# Designing a minibinder against a cupin β-sheet

The surface our binder covers is a run of β-strands, rich in aromatic and aliphatic side chains and edged by a short loop. It belongs to a cupin type-2 domain-containing protein from Pseudomonadota. Every structure and binding effect here comes from computation, not measurement.

Target: MSRFPMLCLALCLATGTAAAGEGPPQPSVTPLMTQPLQDYPGKEVAVIVVDYPPGGADPVHRHNAHGFVYVLQGSIVMGVRGGQPVTLGPGQTFHEGPDDVHTIGRNASAAEPARFLVFLLKNRGEAILTPQR

Starting binder, 66 residues: SFSRFFPFDFDGNNDEAFAIELMIRGIASDDDEEFEKPIDRYKDRFSPGMIKILKEARKRFRKMKQ

Structure prediction before any mutation:
Amino acid sequence: MSRFPMLCLALCLATGTAAAGEGPPQPSVTPLMTQPLQDYPGKEVAVIVVDYPPGGADPVHRHNAHGFVYVLQGSIVMGVRGGQPVTLGPGQTFHEGPDDVHTIGRNASAAEPARFLVFLLKNRGEAILTPQR
Amino acid sequence: SFSRFFPFDFDGNNDEAFAIELMIRGIASDDDEEFEKPIDRYKDRFSPGMIKILKEARKRFRKMKQ
Repeated sequence: MSRFPMLCLALCLATGTAAAGEGPPQPSVTPLMTQPLQDYPGKEVAVIVVDYPPGGADPVHRHNAHGFVYVLQGSIVMGVRGGQPVTLGPGQTFHEGPDDVHTIGRNASAAEPARFLVFLLKNRGEAILTPQR
Repeated sequence: SFSRFFPFDFDGNNDEAFAIELMIRGIASDDDEEFEKPIDRYKDRFSPGMIKILKEARKRFRKMKQ
């Protein structure tokens, strides 16, 4: 019993130390649509599905948009600068506004994937996500 | 704020934000009624273009799930 678990544990500690600079696993984004709002020149709607791998996280970013999150699967942690982070499960929602900086966007689990829908009311032609330092 | 530039008053009227959240829940639902009821309730609050976008989003989401 101790032969296998002890060796794996020791390897994990060594690789964990070496991996300090890699950062979290990257999200996967599947676009469903982007369509101009004809009644509001310069505005459009983007709808995307985001997959967080286990332990995955977004960098700090902004959308310059009204963003509406709806959790489809798993659990995520979401937060904006100056707000309290919230943990969200399936069927739960999160809203952020055009002036918000998205400081926390991560999978709540290191073992299970998470998936969520994002509905963005945004300026036409702008990136869905703009990195912040 | 974004509200002056956009037709929805998310700053002072949470009804539009709530309506969008209900309709987004309907996009993801296998229950047609969860989508159609919010659309019928709020269609007069939103432009025909927005309603068309929500219907298209649901169609694409369901196709993606297959």

The binder approaches with its N-terminal loop and helices 1 and 3. Each mutant is made from, and compared with, the best design so far, called the parent.

## 1. F5W, I20V, I53V

F5W, I20V and I53V — predicted call: no difference. In the binder's loop, W5 reaches target K43, P98 and N123. On the helices, the smaller V20 loses target F119, and V53 loses target Q35 and L37. Gains and losses may cancel, and the parent stays.

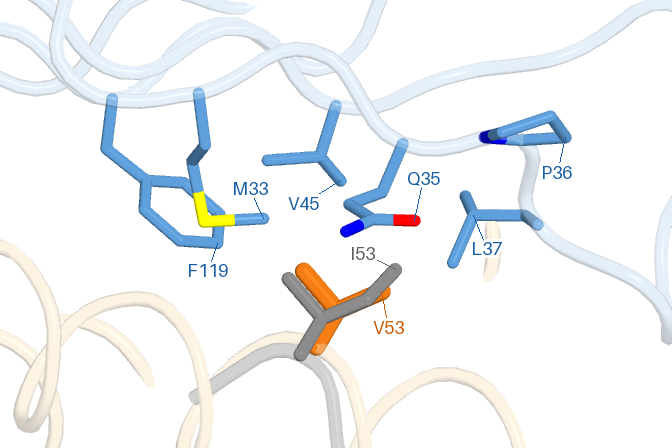
I53V near target M33, Q35, L37 and V45, with the old side chain gray, the new one orange and target residues blue. These views use one predicted model apiece and draw its polar contacts as dashes; the text follows the consensus of the predictions, so the two can differ.

## 2. P7Y, R60H

P7Y with R60H vs. the parent: much weaker predicted binding. On helix 3, H60 preserves arginine's contacts, including a hydrogen bond to the backbone of target L32. Y7, however, loses proline's packing against target Y40. Proline also stiffens a loop, so P7Y is the likelier culprit, though it is not tested alone.

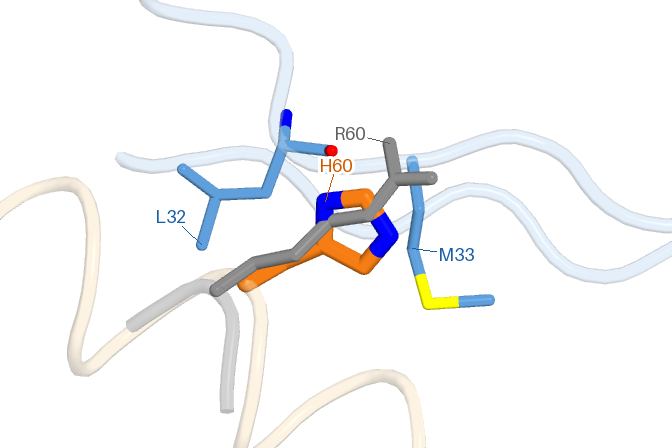
R60H beside target L32 and M33.

## 3. I24L, R60L

Relative to the parent, I24L with R60L seems to disfavor complex formation in the model. L24, on helix 1, still meets target F68, Y70 and F119, while L60 cannot hydrogen-bond through its side chain to target L32. Either that loss or leucine's different branching against the aromatic rings could matter.

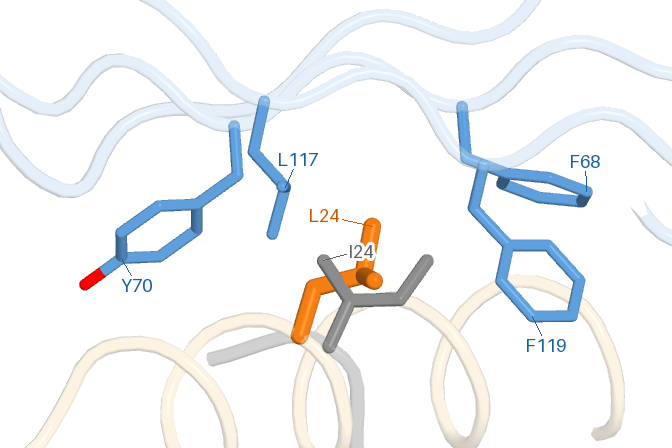
I24L among target F68, Y70, L117 and F119.

## 4. P7Q, I53F, L54W

Following P7Q, I53F and L54W, predicted affinity falls far below the parent's. No reliable complex emerges, so the new contacts are unknown. In the parent, I53 lies against target M33, Q35, L37 and V45, and L54 against target F119. Two large rings may crowd this face of helix 3, but the loop proline is also gone.

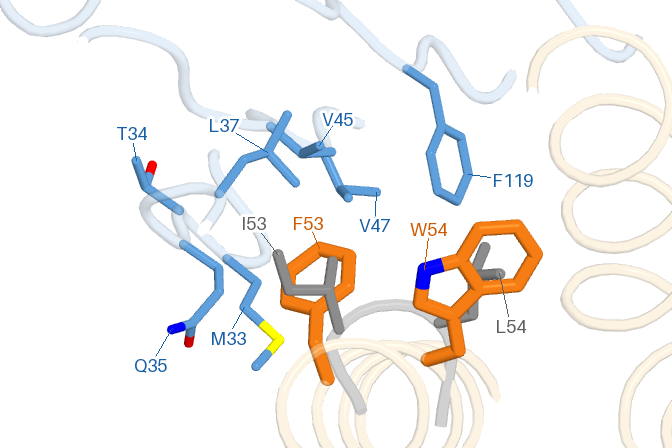
I53F and L54W near target M33, L37, V45 and F119.

## 5. E21R, R25Y, R60Y

E21R, R25Y and R60Y — predicted call: far worse. The binder's placement is too uncertain to read. The parent's E21 touches target F68 and T93, R25 touches target Y70, and R60 bonds to target L32. Reversing a charge and swapping two flexible arginines for rings could each be disruptive.

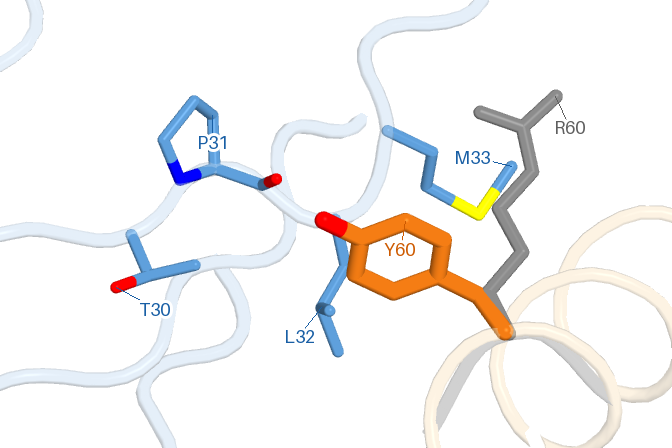
R60Y, laid onto the parent's pose, near target L32 and M33.

## 6. I24Y, M50F

I24Y with M50F vs. the parent: much weaker in the prediction. Y24 keeps its aromatic neighbors and adds target V69. On helix 3, F50 gives up target L37 and V45, keeps F119 and gains L121. Touching more residues need not mean fitting better: rigid rings may sit poorly where aliphatic chains lay.

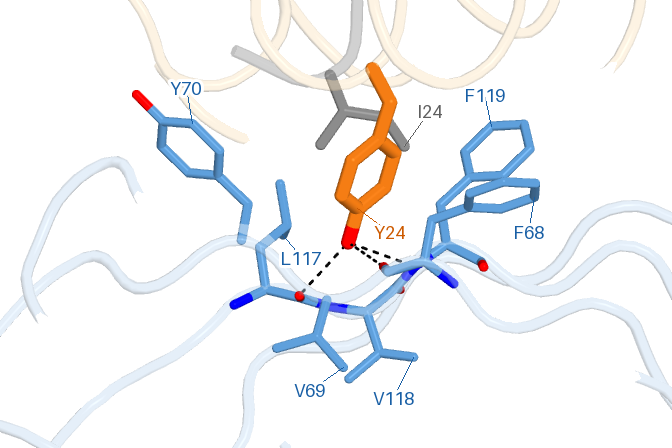
I24Y against target F68, V69, Y70 and F119.

## 7. G49S, I53V, M64F

Relative to the parent, G49S, I53V and M64F seem to favor the modelled complex. All lie on helix 3. Where glycine only grazed target D39, S49 contacts target L37 and D39, with a backbone hydrogen bond to the latter. V53 keeps isoleucine's partners. F64 retains target L32 and V49 and extends to T30 and R115.

A firmer hold at both ends of the helix plausibly explains the gain, although no edit is isolated. This mutant becomes the parent.

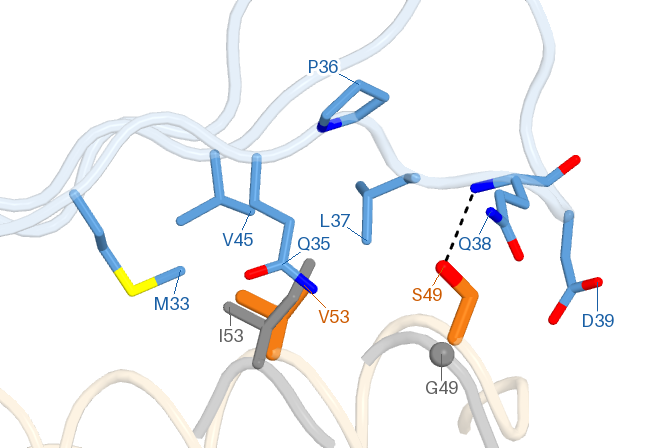
I53V and G49S near target M33, Q35, L37, D39 and V45.

## 8. I20L, I24E, S49G

With I20L, I24E and S49G, predicted affinity drops sharply from the parent's, and no dependable pose remains. I20 and I24 had faced target F68 and F119. Burying a carboxylate among aromatic rings is costly, which makes I24E the leading suspect, but the serine beside target D39 is removed too.

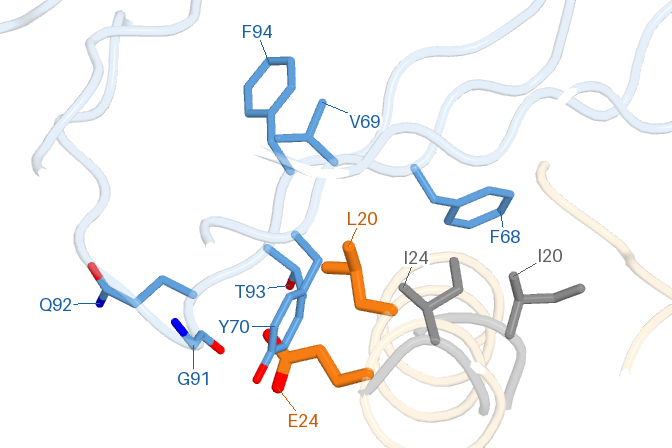
I24E and I20L, laid onto the parent's pose, near target F68, Y70 and T93.

## 9. F5L

F5L — predicted call: no difference. The loop's F5 rests on target K43, whereas L5 merely brushes target L121. That ring appears dispensable, and the parent stays.

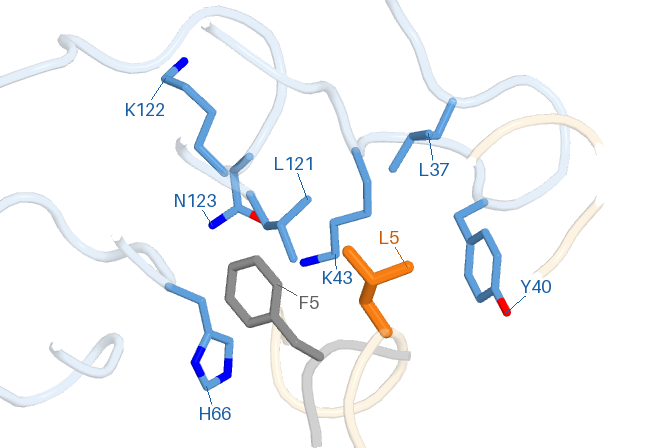
F5L near target K43 and L121.

## 10. S1G

S1G vs. the parent: equivalent predicted binding. Neither residue at the binder's N-terminus holds a lasting target contact, so there is little to gain or lose. The edit is not kept.

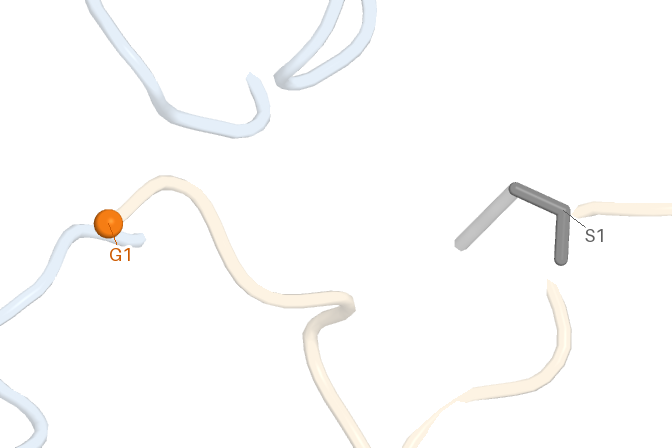
S1G, with the old binder laid onto the new pose and no target residue close enough to draw.

## 11. F10L, A17R

Relative to the parent, F10L with A17R is predicted to favor complex formation. The loop's F10 touched the target in the starting design but has no stable contact in this parent. L10 settles against target H66 and F68 and makes a backbone hydrogen bond to target H95. On helix 1, R17 also reaches H95, where alanine only skimmed target F68.

A smaller side chain may let the loop seat itself while a longer one covers the histidine. Both edits are carried forward, their separate contributions unknown.

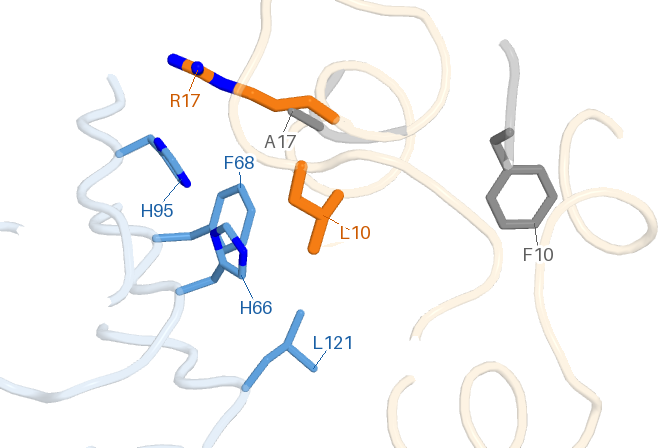
F10L and A17R near target H66, F68 and H95, with the old binder laid onto the new pose.

## 12. A28E, F61W

After A28E and F61W, predicted affinity decreases from the parent's. On helix 1, E28 keeps target Y70 and adds L72, bringing charge to a hydrophobic spot. On helix 3, W61 keeps target L32, V49 and L72 but loses L117. The charge, the bulkier ring or both may be responsible.

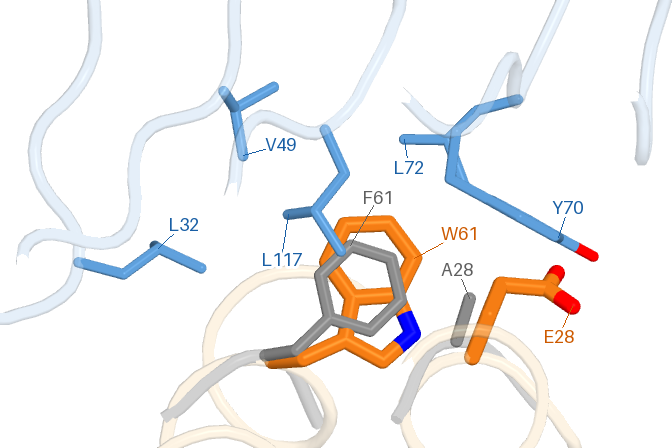
F61W and A28E near target L32, V49, Y70, L72 and L117.

## 13. R25Q, A28S

R25Q and A28S — predicted call: no difference. Q25 stays on target Y70 but lacks arginine's hydrogen bond to the backbone of target G91. S28 makes only glancing contact with target Y70 and L72. This end of helix 1 apparently tolerates neutral polar residues, and the parent stays.

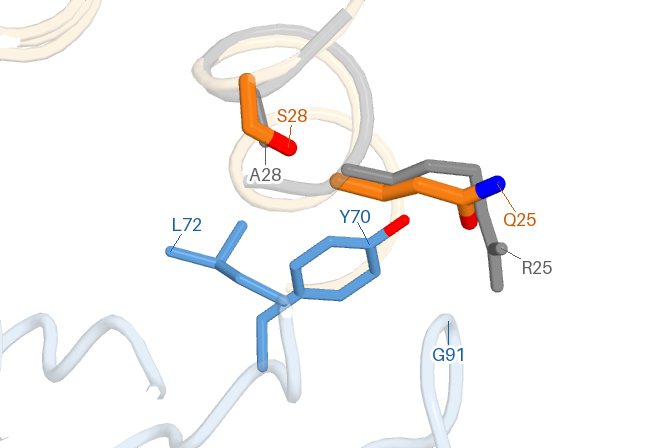
R25Q and A28S near target Y70, L72 and G91.

## 14. F6D

F6D vs. the parent: stronger predicted binding. F6 lay against target Y40, K43 and L121, while D6 hardly meets Y40. Its loop neighbors take over: binder P7 gains target L121, and binder F8 gains target L37 and K43, although binder F2 loses contacts.

This lone edit earns the credit, perhaps because removing the ring lets the loop repack. No salt bridge is seen. The mutant becomes the parent.

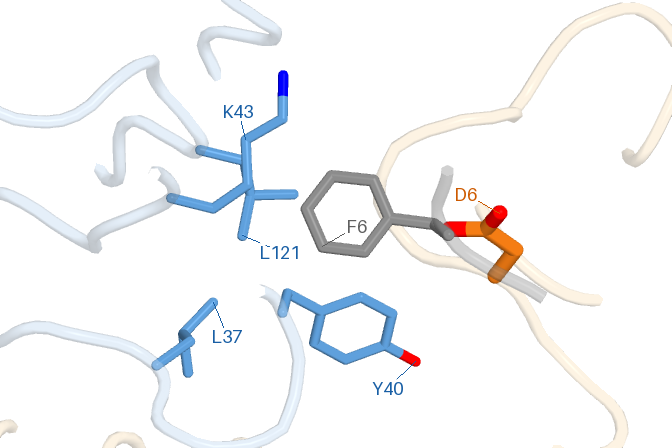
F6D near target L37, Y40, K43 and L121.

## 15. I39L

Relative to the parent, I39L seems to leave modelled complex formation unaffected. This helix 2 position has no persistent target contact with either residue, so a conservative swap plausibly matters little. It is not kept.

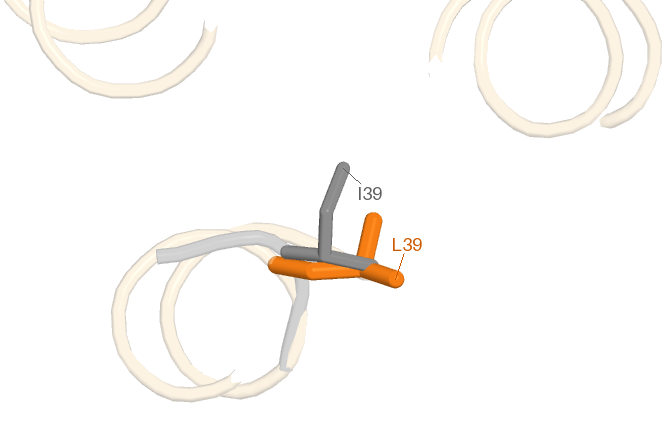
I39L, with no target residue close enough to draw.

## 16. M50I, E56K, F61M

Following M50I, E56K and F61M, predicted affinity holds at the parent's level. On helix 3, I50 trades target F119 and L121 for L37, and M61 loses target V49 and L117. K56 stays on target M33 and adds a hydrogen bond to Q35, possibly offsetting the thinner packing. The parent stays.

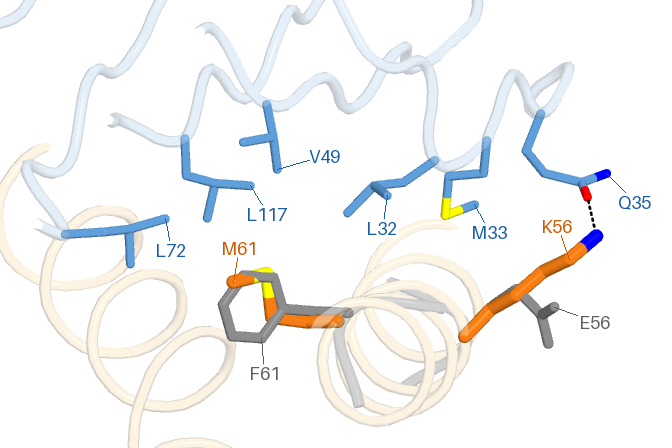
F61M and E56K near target L32, M33, Q35 and L72.

## 17. E56K, R60K

E56K and R60K — predicted call: no difference. K56 again bonds to target Q35, while K60 keeps target M33 but loses the bond to L32. Either one bond replaces the other or neither matters much, so we should hesitate to blame mutant 3 on that bond alone. Neither edit is kept.

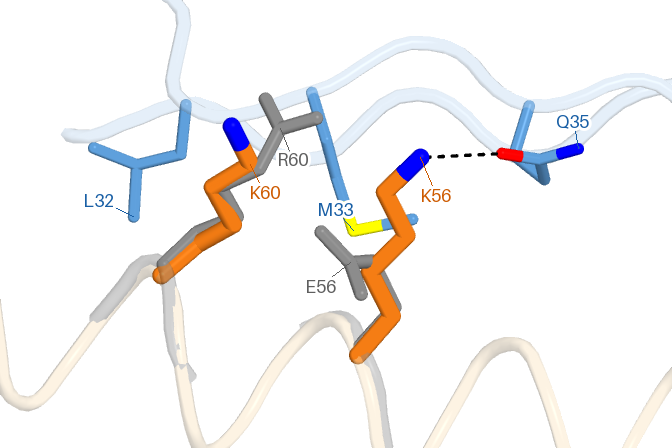
R60K and E56K near target L32, M33 and Q35.

## What this target wants

The best design is mutant 14, carrying F6D, F10L, A17R, G49S, I53V and M64F. Its interface is confidently modelled, and its predicted binding is far better than the starting design's.

Final binder: SFSRFDPFDLDGNNDERFAIELMIRGIASDDDEEFEKPIDRYKDRFSPSMIKVLKEARKRFRKFKQ

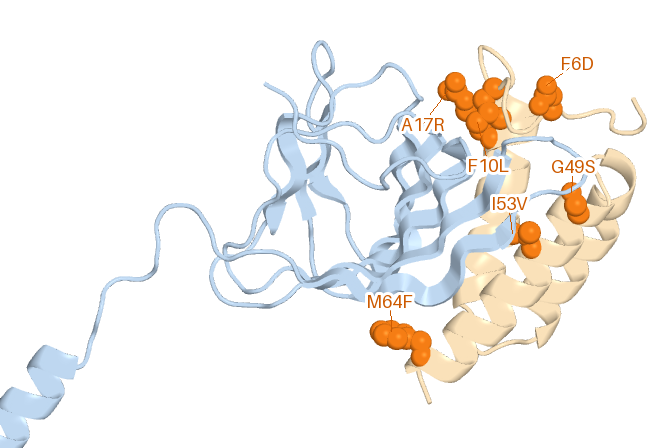
The final complex, with the target pale blue, the binder pale orange and side chains that differ from the start as orange spheres.

At the center, the predictions favor moderately sized hydrophobic side chains. Binder I20, I24, I27, M50, V53 and L54 cover the strands around target F68, Y70, V45 and F119. Phenylalanine suits the far end of helix 3, where binder F61 and F64 share target L32 and V49.

At the rim, they favor binder S47 and S49 hydrogen-bonding to target D39, and L10 with R17 against target H95. The binder's loop does best with P7 and F8 on target Y40 and L121, and aspartate rather than phenylalanine at 6. Binder positions 1, 5 and 39 accept the changes tried, and 25, 56 and 60 accept some polar alternatives.

The predictions argue against replacing binder P7, placing glutamate at 24 or 28, or putting larger rings at 24, 50, 53, 54 or 61. Each of these warnings comes from combined edits, so none is established for a single position.